Student: What surface does this nanobody cover on its target, a spore coat protein from Bacillota? Here are the starting sequences.

Target: MNQKIVNMIEAYQEDKDFFGAIKNEDINKVEKELAIKIPEQYRDFILKYGSGGICGVDIEGVEGELGSSMLQATKRYRELGLANEYIVVYDLGEYVLCMDTSDTEEDSKVYSWERTSKKPELRYDSFDDFLEDYFQEAIDNY

Binder: DVQLQESGGGLVQAGGSLRLSCAASGSIDDFYFLGWWRQAPGKEREFVARILTDGTSYLADSVKGRFTISIDSAENTLALQMNRLKPEDTAVYYCFAYNGDEYWGQGTQVTVSS

Here is the predicted structure of the unmutated complex.
Amino acid sequence: MNQKIVNMIEAYQEDKDFFGAIKNEDINKVEKELAIKIPEQYRDFILKYGSGGICGVDIEGVEGELGSSMLQATKRYRELGLANEYIVVYDLGEYVLCMDTSDTEEDSKVYSWERTSKKPELRYDSFDDFLEDYFQEAIDNY
Amino acid sequence: DVQLQESGGGLVQAGGSLRLSCAASGSIDDFYFLGWWRQAPGKEREFVARILTDGTSYLADSVKGRFTISIDSAENTLALQMNRLKPEDTAVYYCFAYNGDEYWGQGTQVTVSS
């Protein structure tokens, strides 16, 4: 996770903004159930923070023994037509931000997807770019 | 410690077929999924197909209708049947398996001449 994101979190986080640190085994259970590999930058976020965000941003993730908001969102949107290689990382209602798990690059790209669209549209070259932009925008509008 | 070994690559004319095979040293049923990725010269490695141990499979749009992925649990092998090959399919094809750790084969060259 890049230092700019860490600095934003340290400056703006409030109590219960994040679930908290997650064990690798809890992530592996989600990977097994979805039959995917979670991209490395997103995995690093989940390990450290579980799920959540600052200033009203609420990133899907893993919540230990409580389960996984990312798993639930991904299953829900797969039933609505999202292709099986994608996982949902942020649900904005009108559209979702998702990542292509078939991409083997460490800096897996982030896409937007709407139910009326046939395929996701590229938005960010990496999870950290997405997170930095959304956190900064949320800070600016808070 | 799992090892993956590809075979079945070669030179074929456009419109032809090849069958790639991947032998695994450990039980194939222990993986979350297996698949094939490929890399053409000067390009990034790209997804071709993946398969779950229950037989459910997913293929890249560029190969749908032409390629088929399968598992033979008795032989402990993964296969990729490639039909109606095009010059654009020319690449090194890698077997991949994931169980929380990544396992890659050494790759097998597929060359499709026009």

Tutor: It covers a charged helical stretch around the target's Glu31 and Lys32, the adjoining loop from Ala35 to Lys37, and loops bearing Asn84, Ser102 and Thr104. Numbering is sequential along each chain, with no antibody scheme. All structures and binding outcomes here come from computation, and none is measured.

Student: Each round mutates the incumbent, the best binder so far. Should Tyr32→Leu + Arg50→Asn bind worse than the start?

Tutor: Yes, far worse in the prediction. The binder's Tyr32, in CDR1, lies against the target's Glu31 and Lys32, while its Arg50, in CDR2, hydrogen-bonds to the backbone of Ala35 and Asn84. The variant has no reliable placement, and either mutation could be responsible.

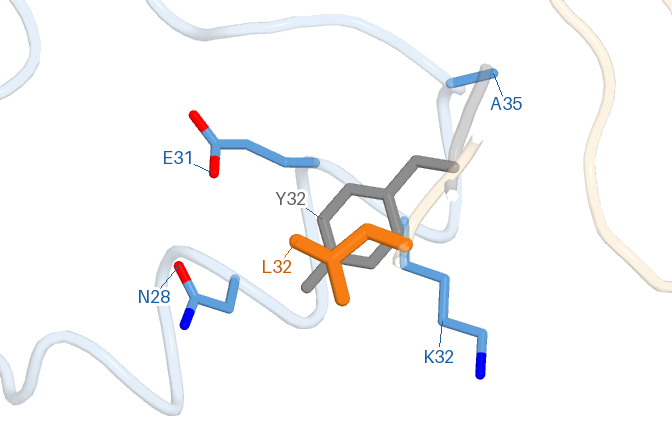
Tyr32→Leu near Asn28, Glu31, Lys32 and Ala35, with the old side chain gray, the new one orange and target residues blue. Here and below, any dashes link polar atoms that lie close in one sampled model; the text follows the consensus of the predictions, so the two can differ.

Student: With Arg50→Leu alone, is binding tightened or loosened?

Tutor: Greatly loosened, by the look of the model, which finds no convincing pose. Leucine's side chain cannot donate hydrogen bonds to the target's backbone. Those bonds probably outweigh any repulsion between Arg50 and the target's nearby Arg78.

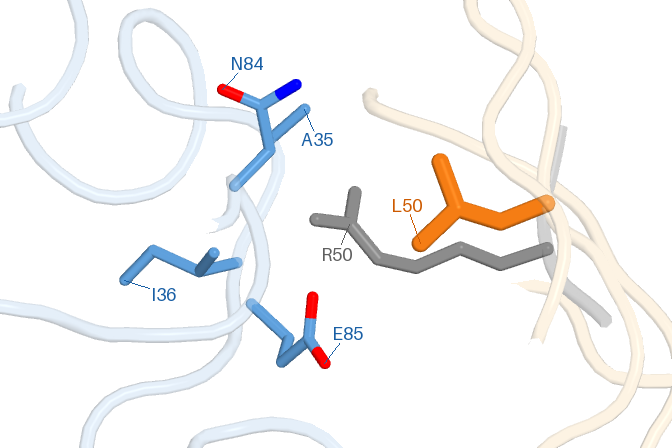
Arg50→Leu near the target's Ala35, Ile36, Asn84 and Glu85.

Student: Is Tyr32→Phe + Phe96→Tyr enhancing, neutral or detrimental?

Tutor: Enhancing, as predicted, so this pair becomes the incumbent. Phe32 keeps the packing on the target's Glu31 and Lys32 and adds Asn28. Position 96, in CDR3, previously had no lasting contact and now grazes Lys37, while the binder's Glu102 loses its salt bridge to that lysine. The ring may settle better without its hydroxyl, but neither mutation can take the credit alone.

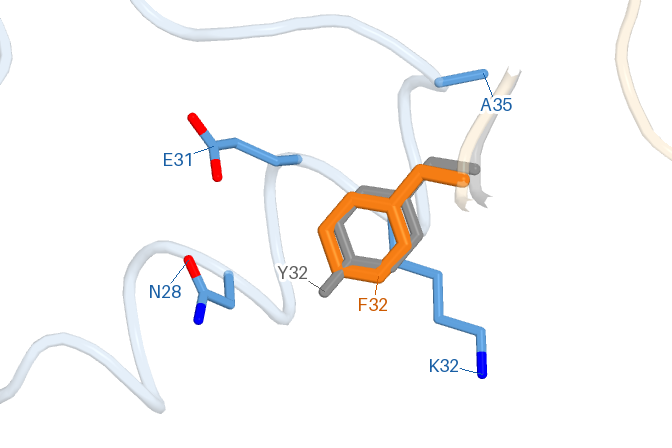
Tyr32→Phe near the target's Asn28, Glu31, Lys32 and Ala35.

Student: Does Tyr58→Ser + Tyr96→Gln lose affinity?

Tutor: Yes, computed affinity falls. Tyr58, in CDR2, rests on the target's Asn84; serine loses that contact, and Gln96 loses the light touch on Lys37. Elsewhere, Arg50 gains a hydrogen bond to the target's Thr101 and the Glu102 salt bridge returns. But the binder's framework loosens its hold: Trp37 loses its hydrogen bond to Ser102, and Trp104 leaves Thr104.

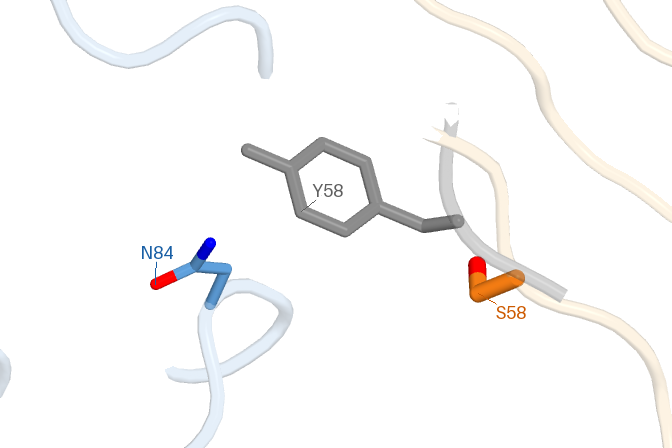
Tyr58→Ser beside the target's Asn84.

Student: What's the verdict on Phe33→Glu + Tyr58→Thr?

Tutor: Very unfavourable, with much weaker predicted binding and no dependable pose. Phe33, in CDR1, covers the target's Ala35 and Ile36, a nonpolar patch likely to suit a carboxylate poorly. Threonine also removes the ring from Asn84, so the blame cannot be divided.

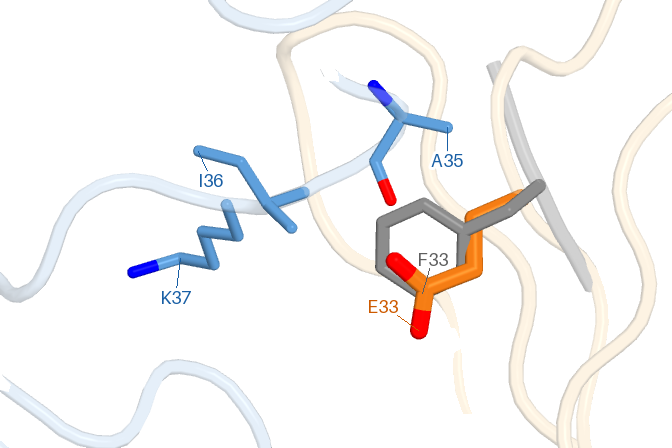
Phe33→Glu, laid onto the earlier design's pose, near the target's Ala35, Ile36 and Lys37.

Student: True or false: Phe32→Val strengthens binding.

Tutor: False; modelled binding gets far weaker, and the binder's position becomes uncertain. Valine is hydrophobic too, but short and branched. It probably cannot span the target's Asn28, Glu31 and Lys32 as a flat ring does.

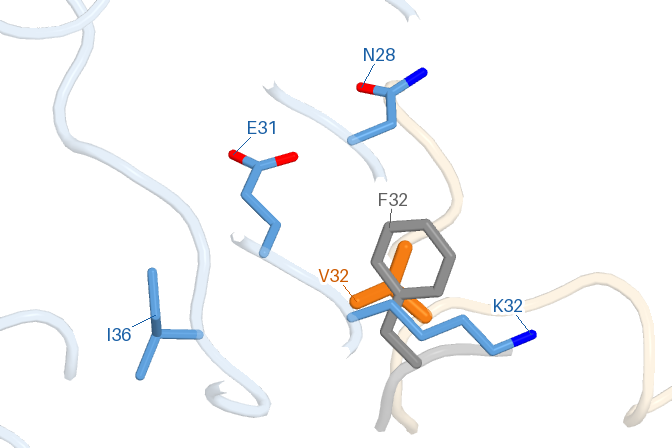
Phe32→Val near the target's Asn28, Glu31, Lys32 and Ile36.

Student: Should Phe32→Gln + Leu52→Ile bind worse than the incumbent?

Tutor: Yes, it is expected to be much worse, with no settled pose. Glutamine replaces the ring on the target's helix with a flexible polar chain, and isoleucine reshapes a CDR2 residue that packs against Ala35. The valine result makes me suspect position 32, though isoleucine may contribute.

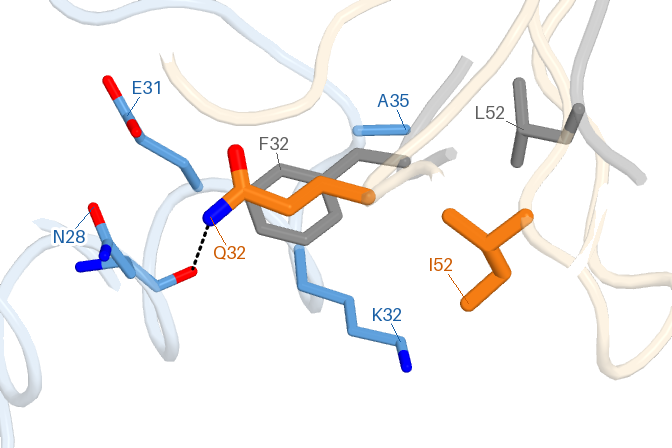
Phe32→Gln + Leu52→Ile near the target's Asn28, Glu31, Lys32 and Ala35.

Student: Does Tyr58→Ala tighten or loosen binding?

Tutor: It loosens it, according to the prediction. Alanine no longer keeps contact with the target's Asn84. This mutation comes alone, so it suggests that the ring's packing is useful, although the cost is smaller than for shrinking Phe32.

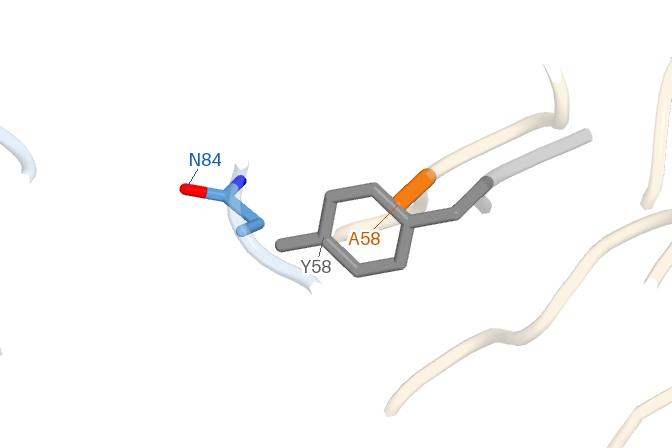
Tyr58→Ala beside the target's Asn84.

Student: How would you classify Tyr58→Glu + Glu102→Ile?

Tutor: Strongly detrimental in the model, with no trustworthy pose. Glu58 trades the ring on Asn84 for a negative charge, possibly unwelcome near the target's Glu85. Ile102 removes the acidic CDR3 side chain that lies against the target's Lys37. Either or both could hurt.

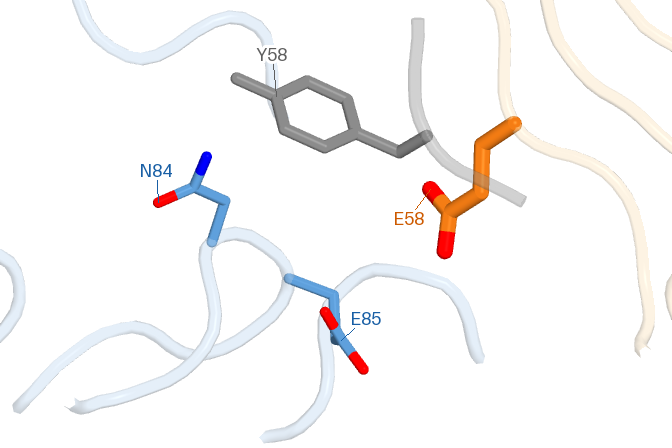
Tyr58→Glu near the target's Asn84 and Glu85.

Student: Does Phe32→Met lose affinity?

Tutor: Yes, a great deal of predicted affinity is lost. Yet methionine touches the same target residues, Asn28, Glu31 and Lys32, so the contacts don't explain it. Taken with the other substitutions here, it suggests that a rigid aromatic face matters beyond simply reaching the helix.

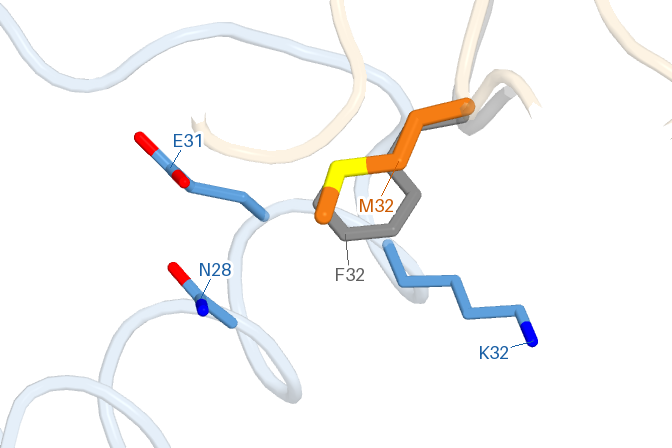
Phe32→Met against the target's Asn28, Glu31 and Lys32.

Student: And the verdict on Gly100→Asp?

Tutor: Neutral. Computed binding is about the same, and the incumbent stays. Gly100, in CDR3, only brushes the target's Asn28 and Glu31. Aspartate packs on Asn28, hydrogen-bonds to Asn24 and forms a salt bridge with Arg43, and the Glu102 bridge to Lys37 reappears. However, Asp100 sits near the negative Glu31. That repulsion, and the cost of shedding water, may cancel the gains.

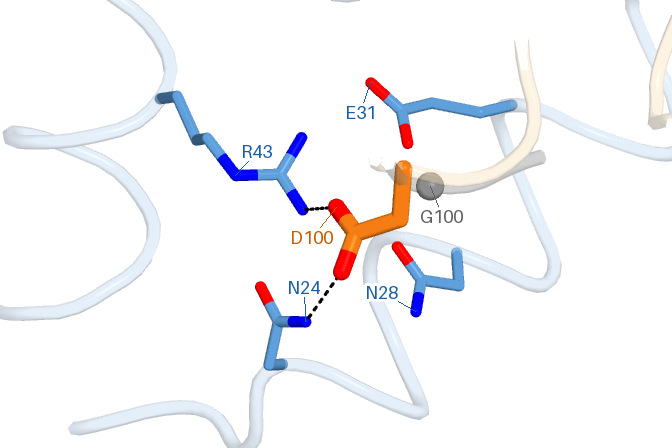
Gly100→Asp among the target's Asn24, Asn28, Glu31 and Arg43.

Student: True or false: Gly100→Asn + Glu102→Gly strengthens binding.

Tutor: False; it is predicted to become far weaker. Asn100 hydrogen-bonds to the target's Asn28 and Glu31, but Gly102 gives up the contact with Lys37. That loss, or a more flexible CDR3, might be responsible, though asparagine could itself fit poorly. New hydrogen bonds evidently don't guarantee improvement.

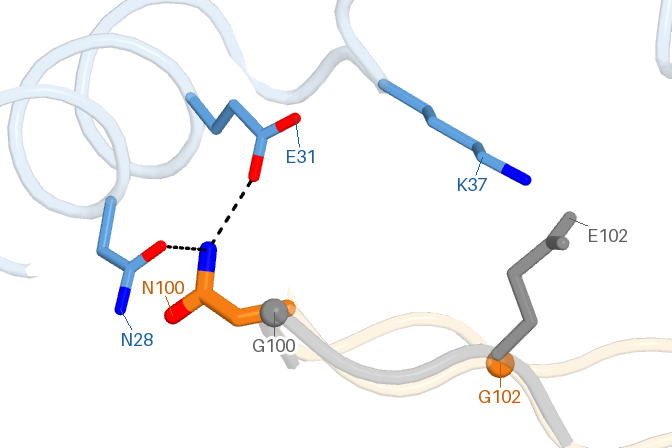
Gly100→Asn + Glu102→Gly near the target's Asn28, Glu31 and Lys37.

Student: Would Tyr98→Ser bind worse than the incumbent?

Tutor: Yes, far worse in the model, which can no longer place the binder with confidence. Tyr98, in CDR3, packs against the target's Glu31 and Lys37 and hydrogen-bonds to Glu31 and Arg43. Serine keeps a hydroxyl but presumably lacks the reach and surface for either job.

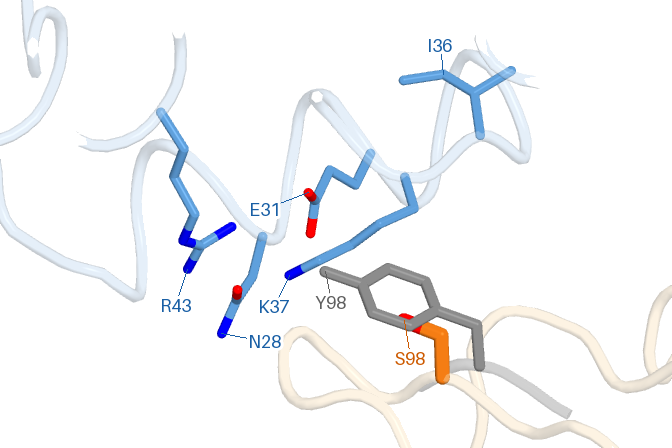
Tyr98→Ser near the target's Asn28, Glu31, Ile36, Lys37 and Arg43.

Student: With Gly100→Tyr, is binding tighter or looser?

Tutor: Much looser, going by the prediction. Tyrosine packs on the target's Asn28, which glycine only skims, so the contacts offer no clear cause. Perhaps the bulky ring disturbs the loop without the compensating polar bonds that aspartate makes.

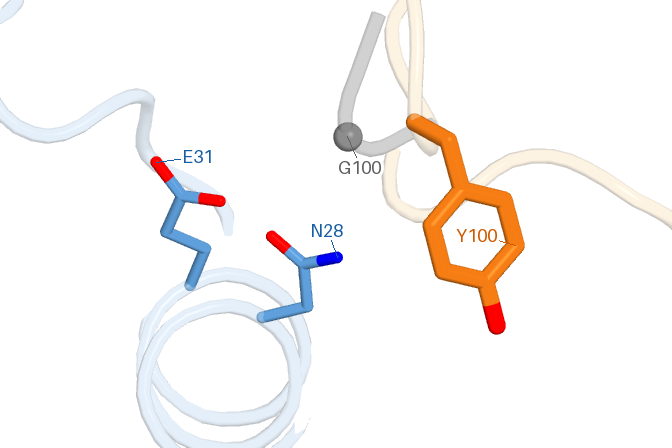
Gly100→Tyr near the target's Asn28 and Glu31.

Student: Classify Tyr98→Asp + Glu102→Trp for me.

Tutor: Severely detrimental to modelled binding, with no credible pose. Asp98 removes the ring and would bring a negative charge toward the target's Glu31, while Trp102 puts bulk in place of the acid beside Lys37. Losing Tyr98 could be enough, given the serine result, so we learn little about tryptophan.

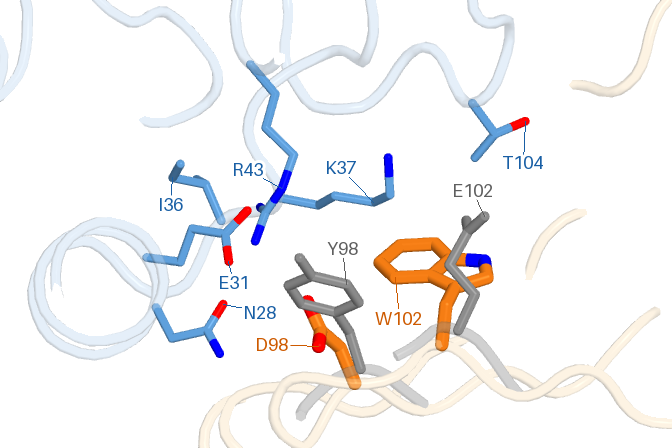
Tyr98→Asp + Glu102→Trp, laid onto the earlier design's pose, near the target's Glu31, Lys37, Arg43 and Thr104.

Student: Does Tyr58→Phe lose affinity?

Tutor: No, predicted affinity is preserved, and the incumbent stays. Phenylalanine rests on the target's Asn84 as tyrosine does. Set beside the alanine result, this implies that the ring does the work and the hydroxyl is dispensable.

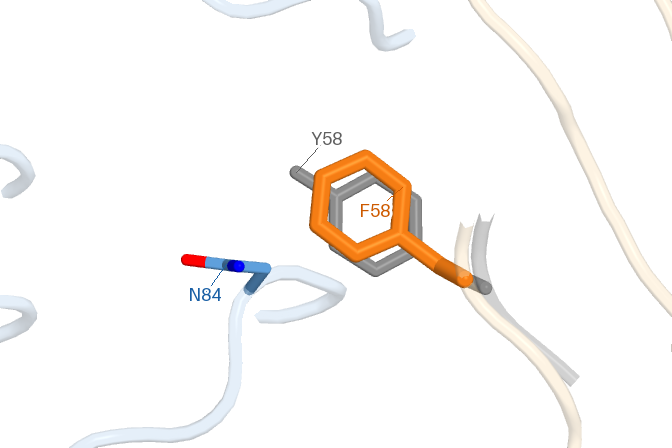
Tyr58→Phe against the target's Asn84.

Student: What's the verdict on Leu52→Thr?

Tutor: Favourable: computed binding improves, and this becomes the incumbent. Leucine packs on the target's Ala35, whereas threonine hardly reaches it. The binder's framework Glu44 also no longer sits close to the target's like-charged Glu105. Less repulsion, or an easier fit around a smaller side chain, may help, but the local contacts don't explain the gain.

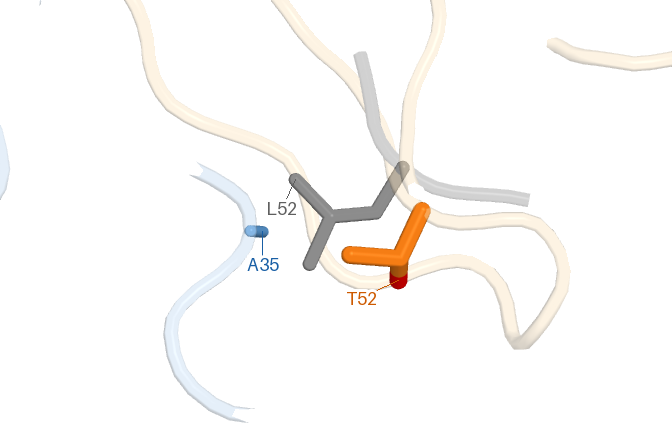
Leu52→Thr beside the target's Ala35.

Student: Which design comes out best overall?

Tutor: The one carrying Tyr32→Phe + Phe96→Tyr + Leu52→Thr. It is predicted to bind far better than the start, with a confidently modelled interface.

Its sequence: DVQLQESGGGLVQAGGSLRLSCAASGSIDDFFFLGWWRQAPGKEREFVARITTDGTSYLADSVKGRFTISIDSAENTLALQMNRLKPEDTAVYYCYAYNGDEYWGQGTQVTVSS

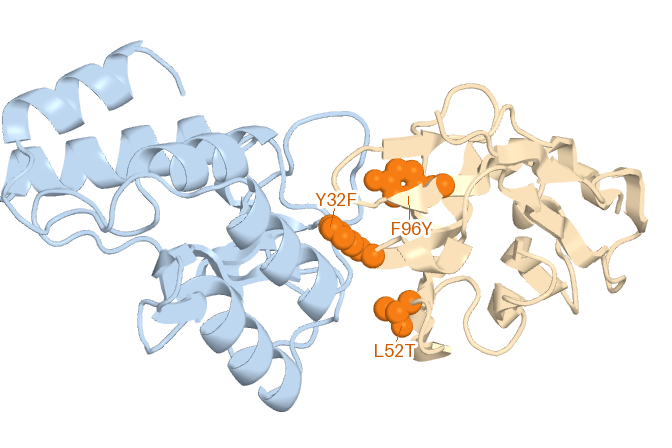
The whole final complex, with the target pale blue, the binder pale orange and side chains that differ from the start as orange spheres.

Student: So what does this target want from a binder?

Tutor: The predictions favor aromatic rings along its helix and adjoining loop: Phe32 against Asn28, Glu31 and Lys32, and Tyr98 against Glu31 and Lys37, with a hydrogen bond to Glu31. They favor Arg50 for bonding to the backbone of Ala35 and Asn84, and tyrosine or phenylalanine at binder position 58 to cover Asn84. The small, polar threonine is preferred to leucine at 52, and glycine or aspartate serves at 100.

The best design also keeps Phe33 on Ala35 and Ile36, Glu102 on Lys37, and Tyr96, though these are only ever mutated in pairs. Its framework residues Trp37, Phe47 and Trp104 cover the target's Ser102 and Thr104, but their preferences are untested.

The predictions argue against nonaromatic residues at 32, small ones at 58 or 98, leucine at 50 and tyrosine at 100, and against accepting a mutation simply because it adds contacts.